Mutating a minibinder against an HTH domain-containing protein

The target is an HTH domain-containing protein from Cytophagales, possibly a single domain of it.

Target sequence: MPLQTFPQTLALIGRIDYLIRTRATGTPEQMAERLGVSRSTWFNYVAVLKTDMNFPIEYDRQAQTYYYTRPGAFRMGYVVTEPDVAMPTI

Starting binder: SNDDFVVAFPVSKSARRLIASVRRPGTKYRAVLKIYLEENPGKSIEEVAEEFADFLEKESGLTFSKKTRKELVDALVEVAEQ

Backbone model:
């Protein structure tokens, strides 16, 4: 029975992010097993993160790991809203 | 540098900004809602939107008026149904 709350769902995404960032996911099957989900559920998580969050996720078949194609981060907590606190770009 | 993708879950200073944020196309709120629905298949979209609104109100530190709360829930339902 799923026991997810929204903090738990956000923690799940954070854990996935950490493993992809550190190139430590393993195969799709290993990730599904680690998370306690089916392979199809894992593929759906990856698809949602790529499509709706624009995570630049790809899979490296030789290294048997997911990775990001460019640097980035998933962060939780305080975010400076752009209309109130615009950071200078110069 | 600024090429990095960053997805942050904001603690907005304004309920209006939070609601506008929820309504943006390709929003992180949709992704979190979809994953949550996957993890909670017995819950309706309306139930999930109410729970997420509770979470967002708590995380923002804001006290939403009844009208603002309803507007947030409606936005979350709309996004979850896309």
């Amino acid at each position: 029975m799923p026991l997810q709350t929204f903090p738990q769902t956000l923690a799940l995404i954070g854990r996935i992010d950490y493993l992809i960032r550190t190139r430590a996911t393993g195969t799709p099957e290993q990730m599904a097993e680690r998370l306690g989900v089916s392979r199809s559920t894992w593929f759906n998580y990856v698809a949602v993160l790529k499509t709706d969050m624009n995570f630049p996720i790809e899979y490296d078949r030789q290294a048997q790991t997911y990775y990001y194609t460019r640097p980035g981060a998933f962060r939780m907590g305080y975010v400076v809203t752009e209309p109130d606190v615009a950071m200078p770009t110069i | 540098s600024n090429d990095d993708f960053v997805v942050a879950f904001p603690v907005s200073k304004s309920a209006r900004r939070l609601i506008a944020s929820v309504r943006r196309p390709g929003t992180k709120y949709r992704a979190v809602l979809k994953i949550y629905l996957e993890e909670n298949p017995g819950k309706s979209i309306e139930e999930v939107a109410e729970e997420f609104a509770d979470f967002l109100e708590k995380e923002s530190g804001l006290t939403f008026s009844k009208k603002t709360r309803k507007e947030l829930v409606d936005a979350l339902v709309e996004v979850a149904e896309q």

All structures and binding changes here are computed predictions, not laboratory measurements.

1. Problem: The starting binder is the first baseline. It takes A to E at position 8, a loop site grazing target R75 and V79, and E to D at position 51, which rests on target F6 from helix 3. What happens? Solution: A predicted gain makes this the new baseline. Binder E8 grazes target R75, D51 stays on target F6, and N40 gains a hydrogen bond to target Q4's backbone. An acid may suit the nearby arginine, though neither mutation is isolated.

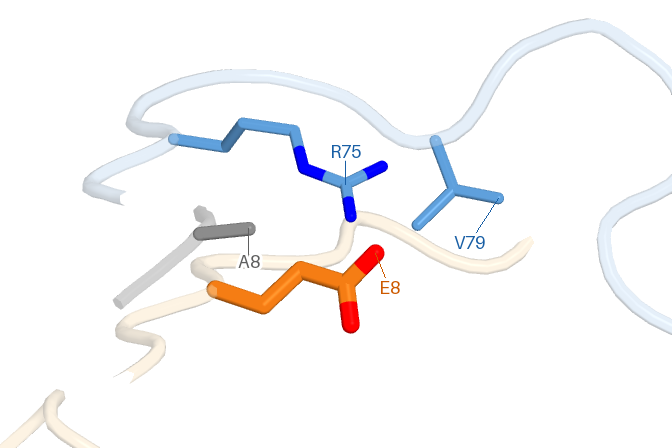
A to E at position 8 beside target R75 and V79, with the old side chain gray, the new one orange and the target blue. Each close-up shows one of several predicted models, with close polar atoms joined by dashes; only those that persist from model to model count as bonds in the text.

2. Problem: Consider V to T at position 7, A to G at 31 and V to I at 32. The old residues touch target M53, F55 and F74; D52 and M53; and F6 and L10, respectively. How does binding change? Solution: The mutant is predicted to bind better and becomes the baseline. Binder T7 and G31 pull back from target M53 while I32 reaches it, so the longer hydrophobic chain may fill the vacated space.

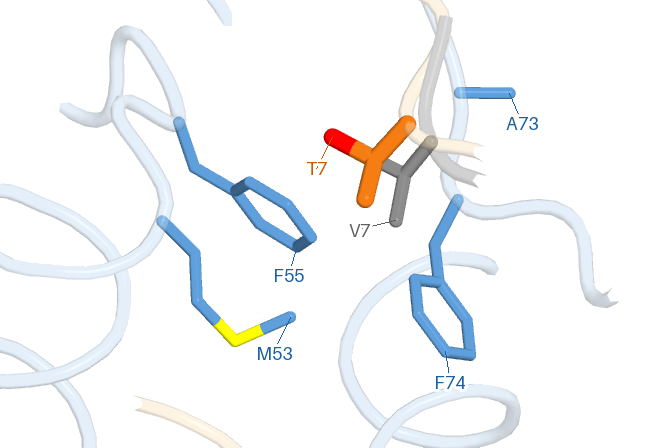
V to T at position 7, with target M53, F55, A73 and F74.

3. Problem: What follows from D to N at position 4, against target P71, and T to A at 7, against target F55 and F74? Solution: Predicted binding is about the same, so the baseline stays. Binder N4 loses a backbone hydrogen bond, while E8 gains a salt bridge with target R75. Binder A7 keeps its packing and backbone bonds to target A73 and R75, suggesting that its side chain matters little.

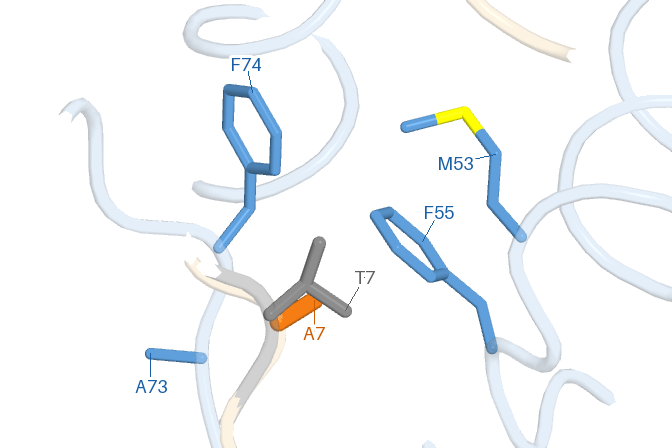
T to A at position 7, with target M53, F55, A73 and F74.

4. Problem: Helix 3 takes D to L at position 51, on target F6, and E to D at 59, which has no stable contact. What is the effect? Solution: The predicted loss is large, and the mutant is dropped. The model cannot place it reliably, so contacts offer no explanation.

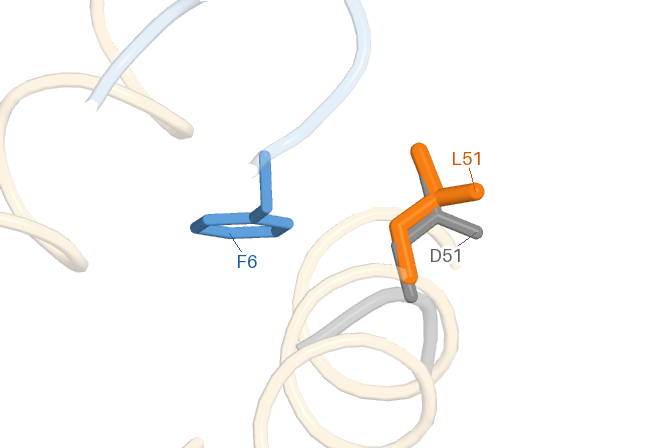
D to L at position 51, overlaid on the baseline's pose by target F6.

5. Problem: Both old rings touch target F6, and the second also covers target P7 and L10. What do F to L at position 52 and F to V at 55 do? Solution: By the model, this mutant is far less likely to bind, and the baseline stands. The binder shifts, and both new residues reach only target F6. Smaller side chains probably cover this hydrophobic patch poorly.

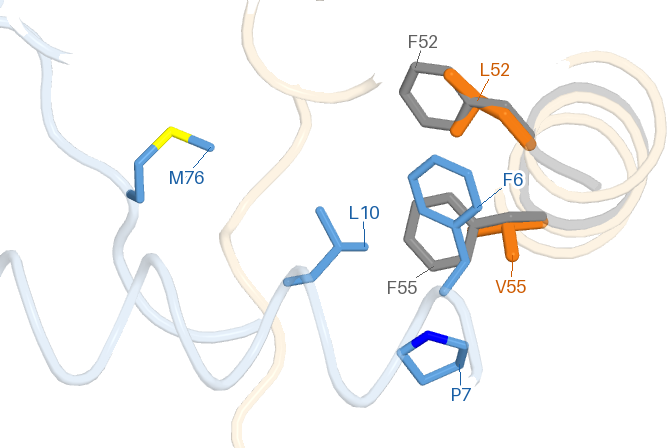
F to L at position 52 and F to V at 55, with target F6, P7, L10 and M76.

6. Problem: Take V to I at position 48, which grazes target F6, and S to N at 65, away from the interface. How does the mutant fare? Solution: It is predicted to bind worse and is set aside. Neither new residue holds a contact, and binder F9 and L33 lose target L10 and F6, respectively. The harm may be indirect, through altered packing within the binder.

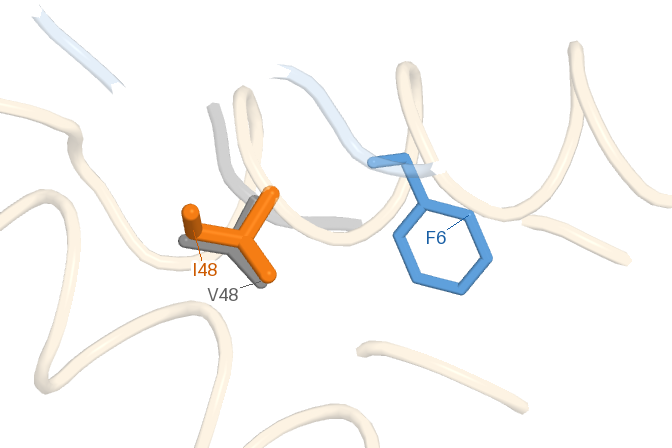
V to I at position 48, near target F6.

7. Problem: The mutations are K to P at position 34, V to K at 48, F to L at 52 and E to R at 59. Binder K34 touches target V48 and salt-bridges target D52, binder V48 and F52 border target F6, and E59 has no stable contact. What results? Solution: A large predicted loss leaves the baseline in place. No reliable pose emerges. Proline removes the charge and could disrupt helix 2, but the other mutations may also contribute.

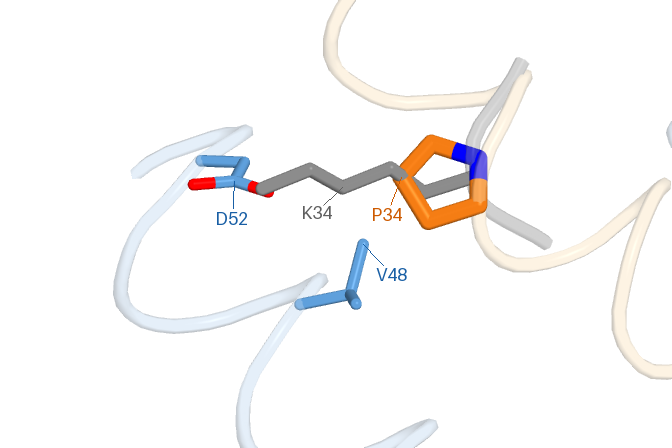
K to P at position 34, with target V48 and D52.

8. Problem: Leucine enters through E to L at position 8, F to L at 9, Y to L at 36 and F to L at 52. The old residues meet target R75; L10 and M76; T5, F6 and T9; and F6, respectively. What is expected? Solution: Predicted binding is far worse, with no dependable pose, and the mutant is discarded. Losing several aromatic rings together plausibly removes too much packing surface.

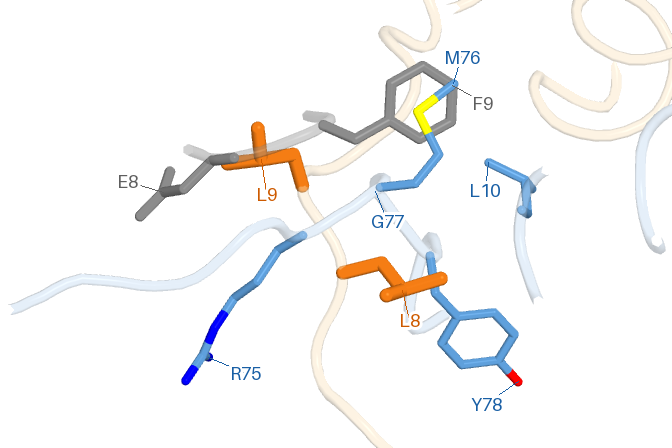
E to L at position 8 and F to L at 9, with target L10, R75 and M76.

9. Problem: What about L to F at position 33, on target F6; Y to F at 36, on target T5, F6 and T9; and L to I at 62, outside the interface? Solution: The model makes binding far less likely, so the baseline holds. A new ring might crowd target F6, but without a trustworthy pose that is conjecture.

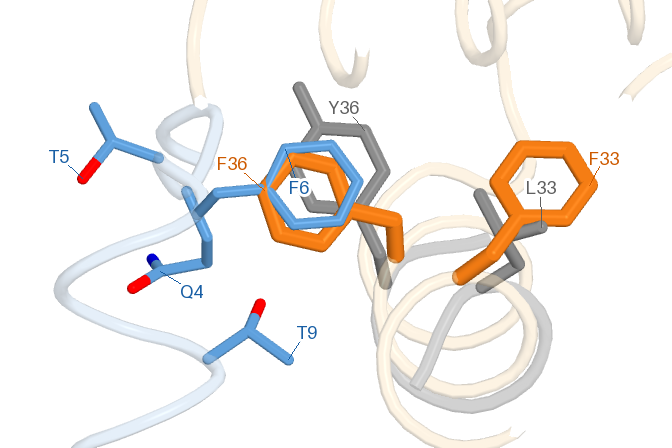
L to F at position 33 and Y to F at 36, overlaid on the baseline's pose by target T5, F6 and T9.

10. Problem: Combine D to N at position 3, near target P71 and G72; F to Y at 9, on target L10 and M76; and R to Y at 30, salt-bridged to target D52. What changes? Solution: The predicted loss is large, and nothing carries forward. The binder shifts, its Y9 only grazes the target, and its Y30 touches target D52 without a salt bridge. Losing that charge pair and the backbone bonds at position 9 may both matter.

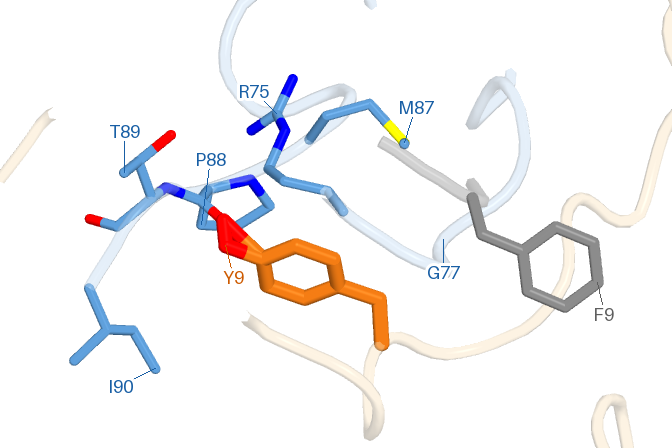
F to Y at position 9 near target R75 and G77, with the old binder overlaid on the new pose.

11. Problem: This mutant has D to N at position 3, T to S at 27, E to I at 38 and E to Q at 39. The first two sites graze target P71 and G72, and D52, respectively. Binder E38 hydrogen-bonds to target T41 and N44, and E39 to target T9. How does it compare? Solution: It gives a predicted gain and becomes the baseline. In a shifted pose, binder I38 packs against target N44 and Y45, while Q39 keeps its hydrogen bond. Uncharged residues may suit this uncharged surface, though no single mutation can be credited.

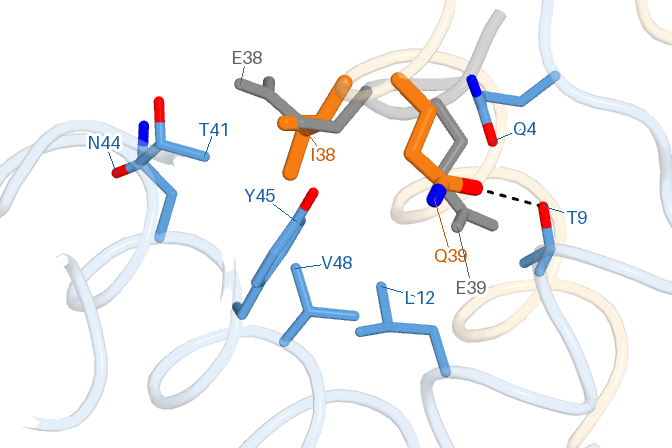
E to I at position 38 and E to Q at 39, with target Q4, T9, N44 and Y45.

12. Problem: What comes of P to R at position 10, against target M76, G77 and V79, with G to P at 26, grazing target D52 and N54? Solution: The mutant is more likely to bind, by the model, and is the new baseline. The pose moves, binder R10 holds no contact, and L33 packs against target F6. Binder P26 grazes target N54 and may stiffen the loop before helix 2, but contacts do not clearly explain the gain.

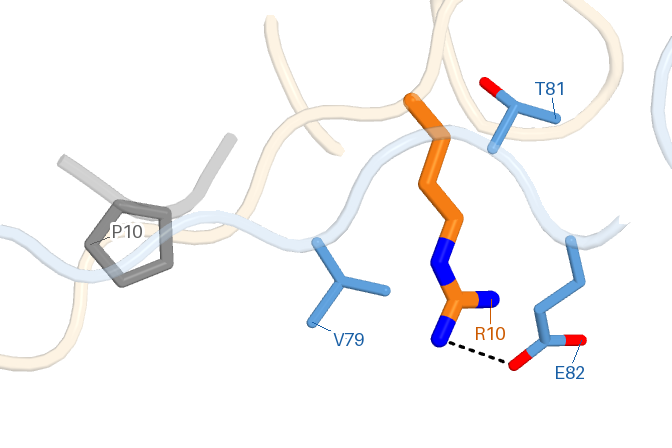
P to R at position 10 near target V79, T81 and E82, with the old binder overlaid on the new pose.

13. Problem: Try V to I at position 11, without a stable contact, and V to A at 48, grazing target F6. What happens? Solution: Predicted binding is essentially unchanged, and the baseline remains. After a shift, binder I11 brushes target M76, G77 and Y78, and A48 still grazes target F6. Both sites seem peripheral.

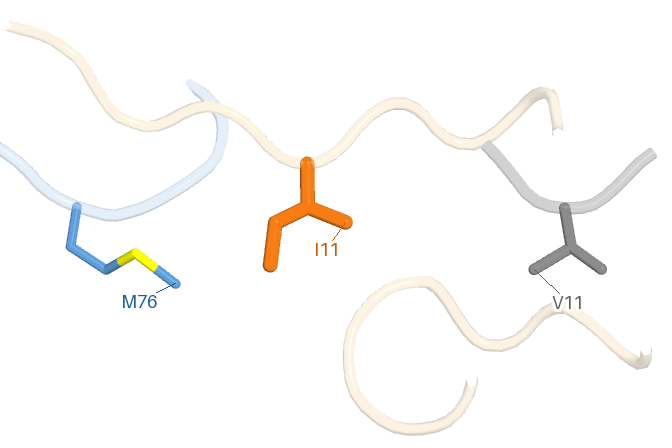
V to I at position 11 near target M76, with the old binder overlaid on the new pose.

14. Problem: How does the binder respond to I to L at position 38, on target N44 and Y45, and F to E at 55, on target F6, P7 and L10? Solution: It is predicted to bind far worse, so the baseline stays. The pose shifts, and binder L38 keeps its partners, but E55 scarcely reaches its own. Putting a charge in place of a ring on a hydrophobic patch is the likelier cause.

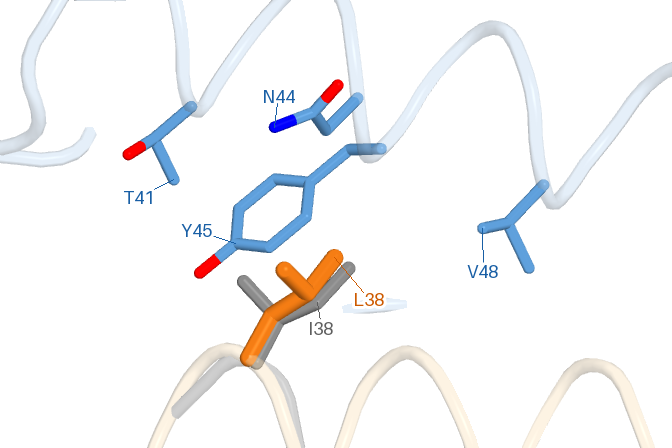
I to L at position 38, with target T41, N44, Y45 and V48.

15. Problem: None of the old residues holds a stable contact. What do D to S at position 4, F to L at 64 and T to D at 68 do? Solution: They bring a predicted loss and are dropped. The binder shifts, and only its S4 brushes the target, at R21, G72 and A73. Contacts leave the loss unexplained.

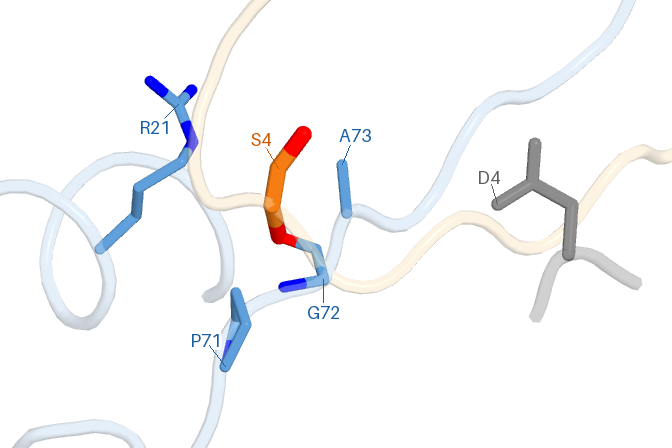
D to S at position 4 near target R21, G72 and A73, with the old binder overlaid on the new pose.

16. Problem: Pair S to Y at position 12, grazing target T81, with Y to F at 36, on target T5, F6 and T9. What is the result? Solution: By the model, binding is less likely, and the baseline stands. In a shifted pose, binder Y12 has no contact and F36 keeps its partners. Both mutants containing F36 lose ground, so the hydroxyl may matter, though neither isolates it.

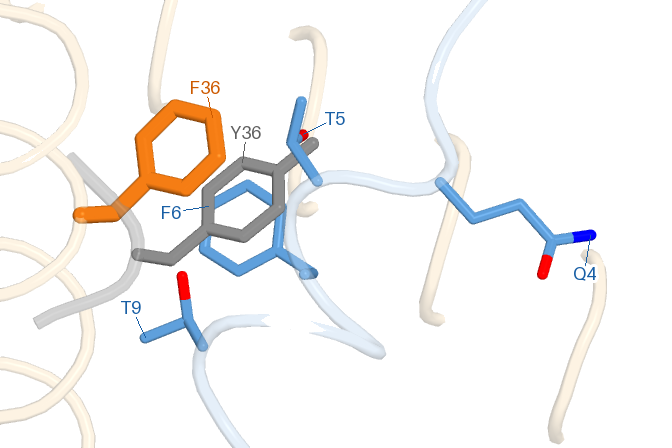
Y to F at position 36, with target Q4, T5, F6 and T9.

17. Problem: V to I at position 11, which has no stable contact, now accompanies K to L at 28, grazing target M53. What follows? Solution: The prediction is about level, so neither is kept. The pose shifts, binder L28 still grazes target M53, and I11 brushes target G77, Y78 and V79. Binder F5 regains target P56 and Y68, suggesting that these loop contacts add little.

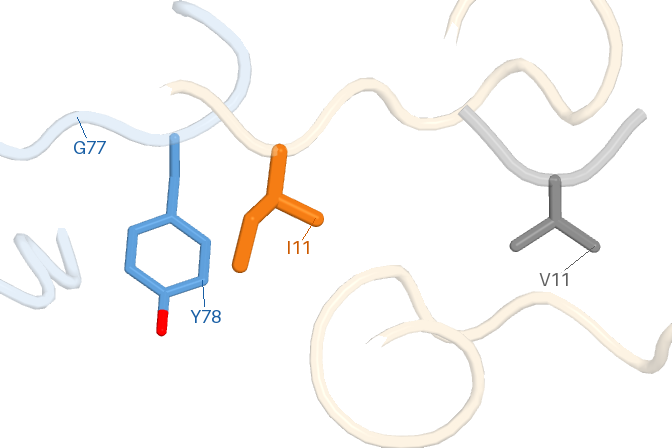
V to I at position 11 near target G77 and Y78, with the old binder overlaid on the new pose.

18. Problem: Consider V to D at position 11, I to W at 35, N to V at 40 and V to I at 48. Binder V11 has no stable contact, I35 nestles among target T9, I13, Y45 and V48, N40 hydrogen-bonds to target Q4's backbone, and binder V48 grazes target F6. What is the effect? Solution: A large predicted loss keeps the baseline unchanged. Binder W35 additionally reaches target L12, I16 and L49, but the pose shifts, V40 loses its hold, and K34's salt bridge to target D52 breaks. The bulky ring may displace helix 2.

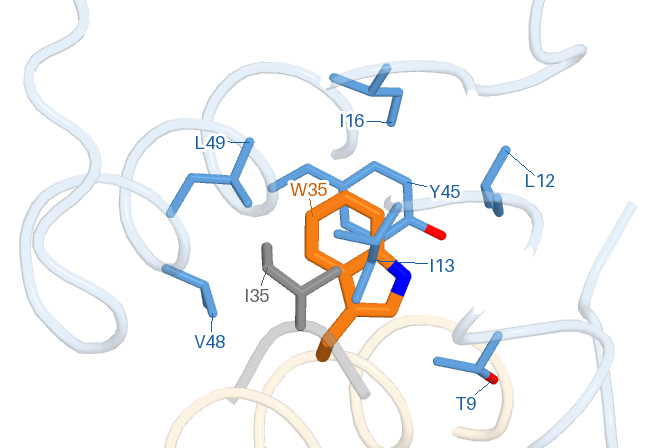
I to W at position 35, with target T9, I13, Y45 and V48.

19. Problem: What about T to P at position 7 and E to P at 8, loop sites now without stable contacts? Solution: The mutant is predicted to bind worse and is not kept. The pose shifts, with binder P7 grazing target F74 and P8 grazing target M76. Adjacent prolines may restrict the loop and its backbone hydrogen bonding.

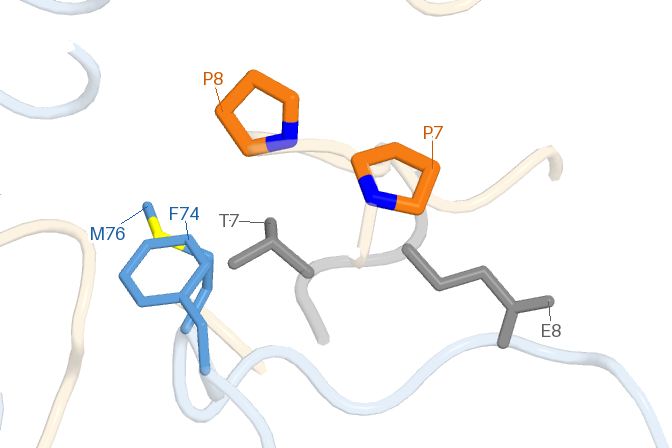
T to P at position 7 and E to P at 8 near target F74 and M76, with the old binder overlaid on the new pose.

The best design is mutant 12, which also carries the mutations of mutants 1, 2 and 11. It has a confidently modelled interface and is predicted to bind far better than the start.

Final binder: SNNDFVTEFRVSKSARRLIASVRRPPSKYRGILKIYLIQNPGKSIEEVAEDFADFLEKESGLTFSKKTRKELVDALVEVAEQ

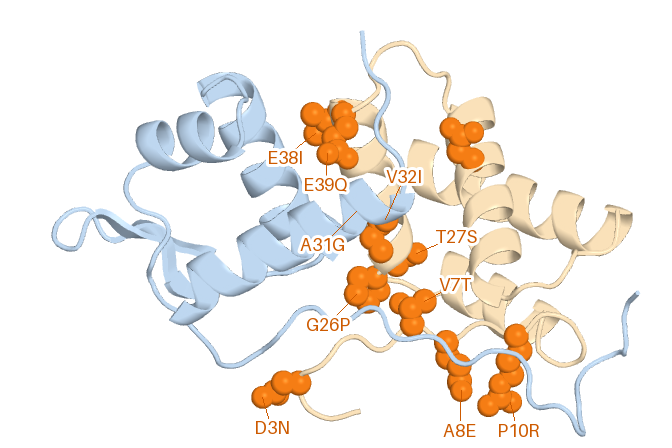
The final complex, with the target pale blue, the binder pale orange and side chains that differ from the start as orange spheres.

The predictions favor hydrophobic cover over target F6, P7 and L10, supplied by binder I32, L33, Y36, F52 and F55. They favor a medium-sized aliphatic residue at position 35, among target T9, I13, Y45 and V48, and another at 38, against target Y45. Around this core, positive R30 and K34 on the binder pair with target D52, while the amides of Q39 and N40 hydrogen-bond to target T9 and Q4. Binder F5 and F9 touch target F74 and Y78, though that loop's contacts vary between poses.

Because the mutations come in groups, individual preferences remain inferences. The predictions argue against shrinking or charging the rings at 52 and 55, removing the positive charges facing target D52, enlarging position 35 to tryptophan, and placing proline at 34 or at both 7 and 8.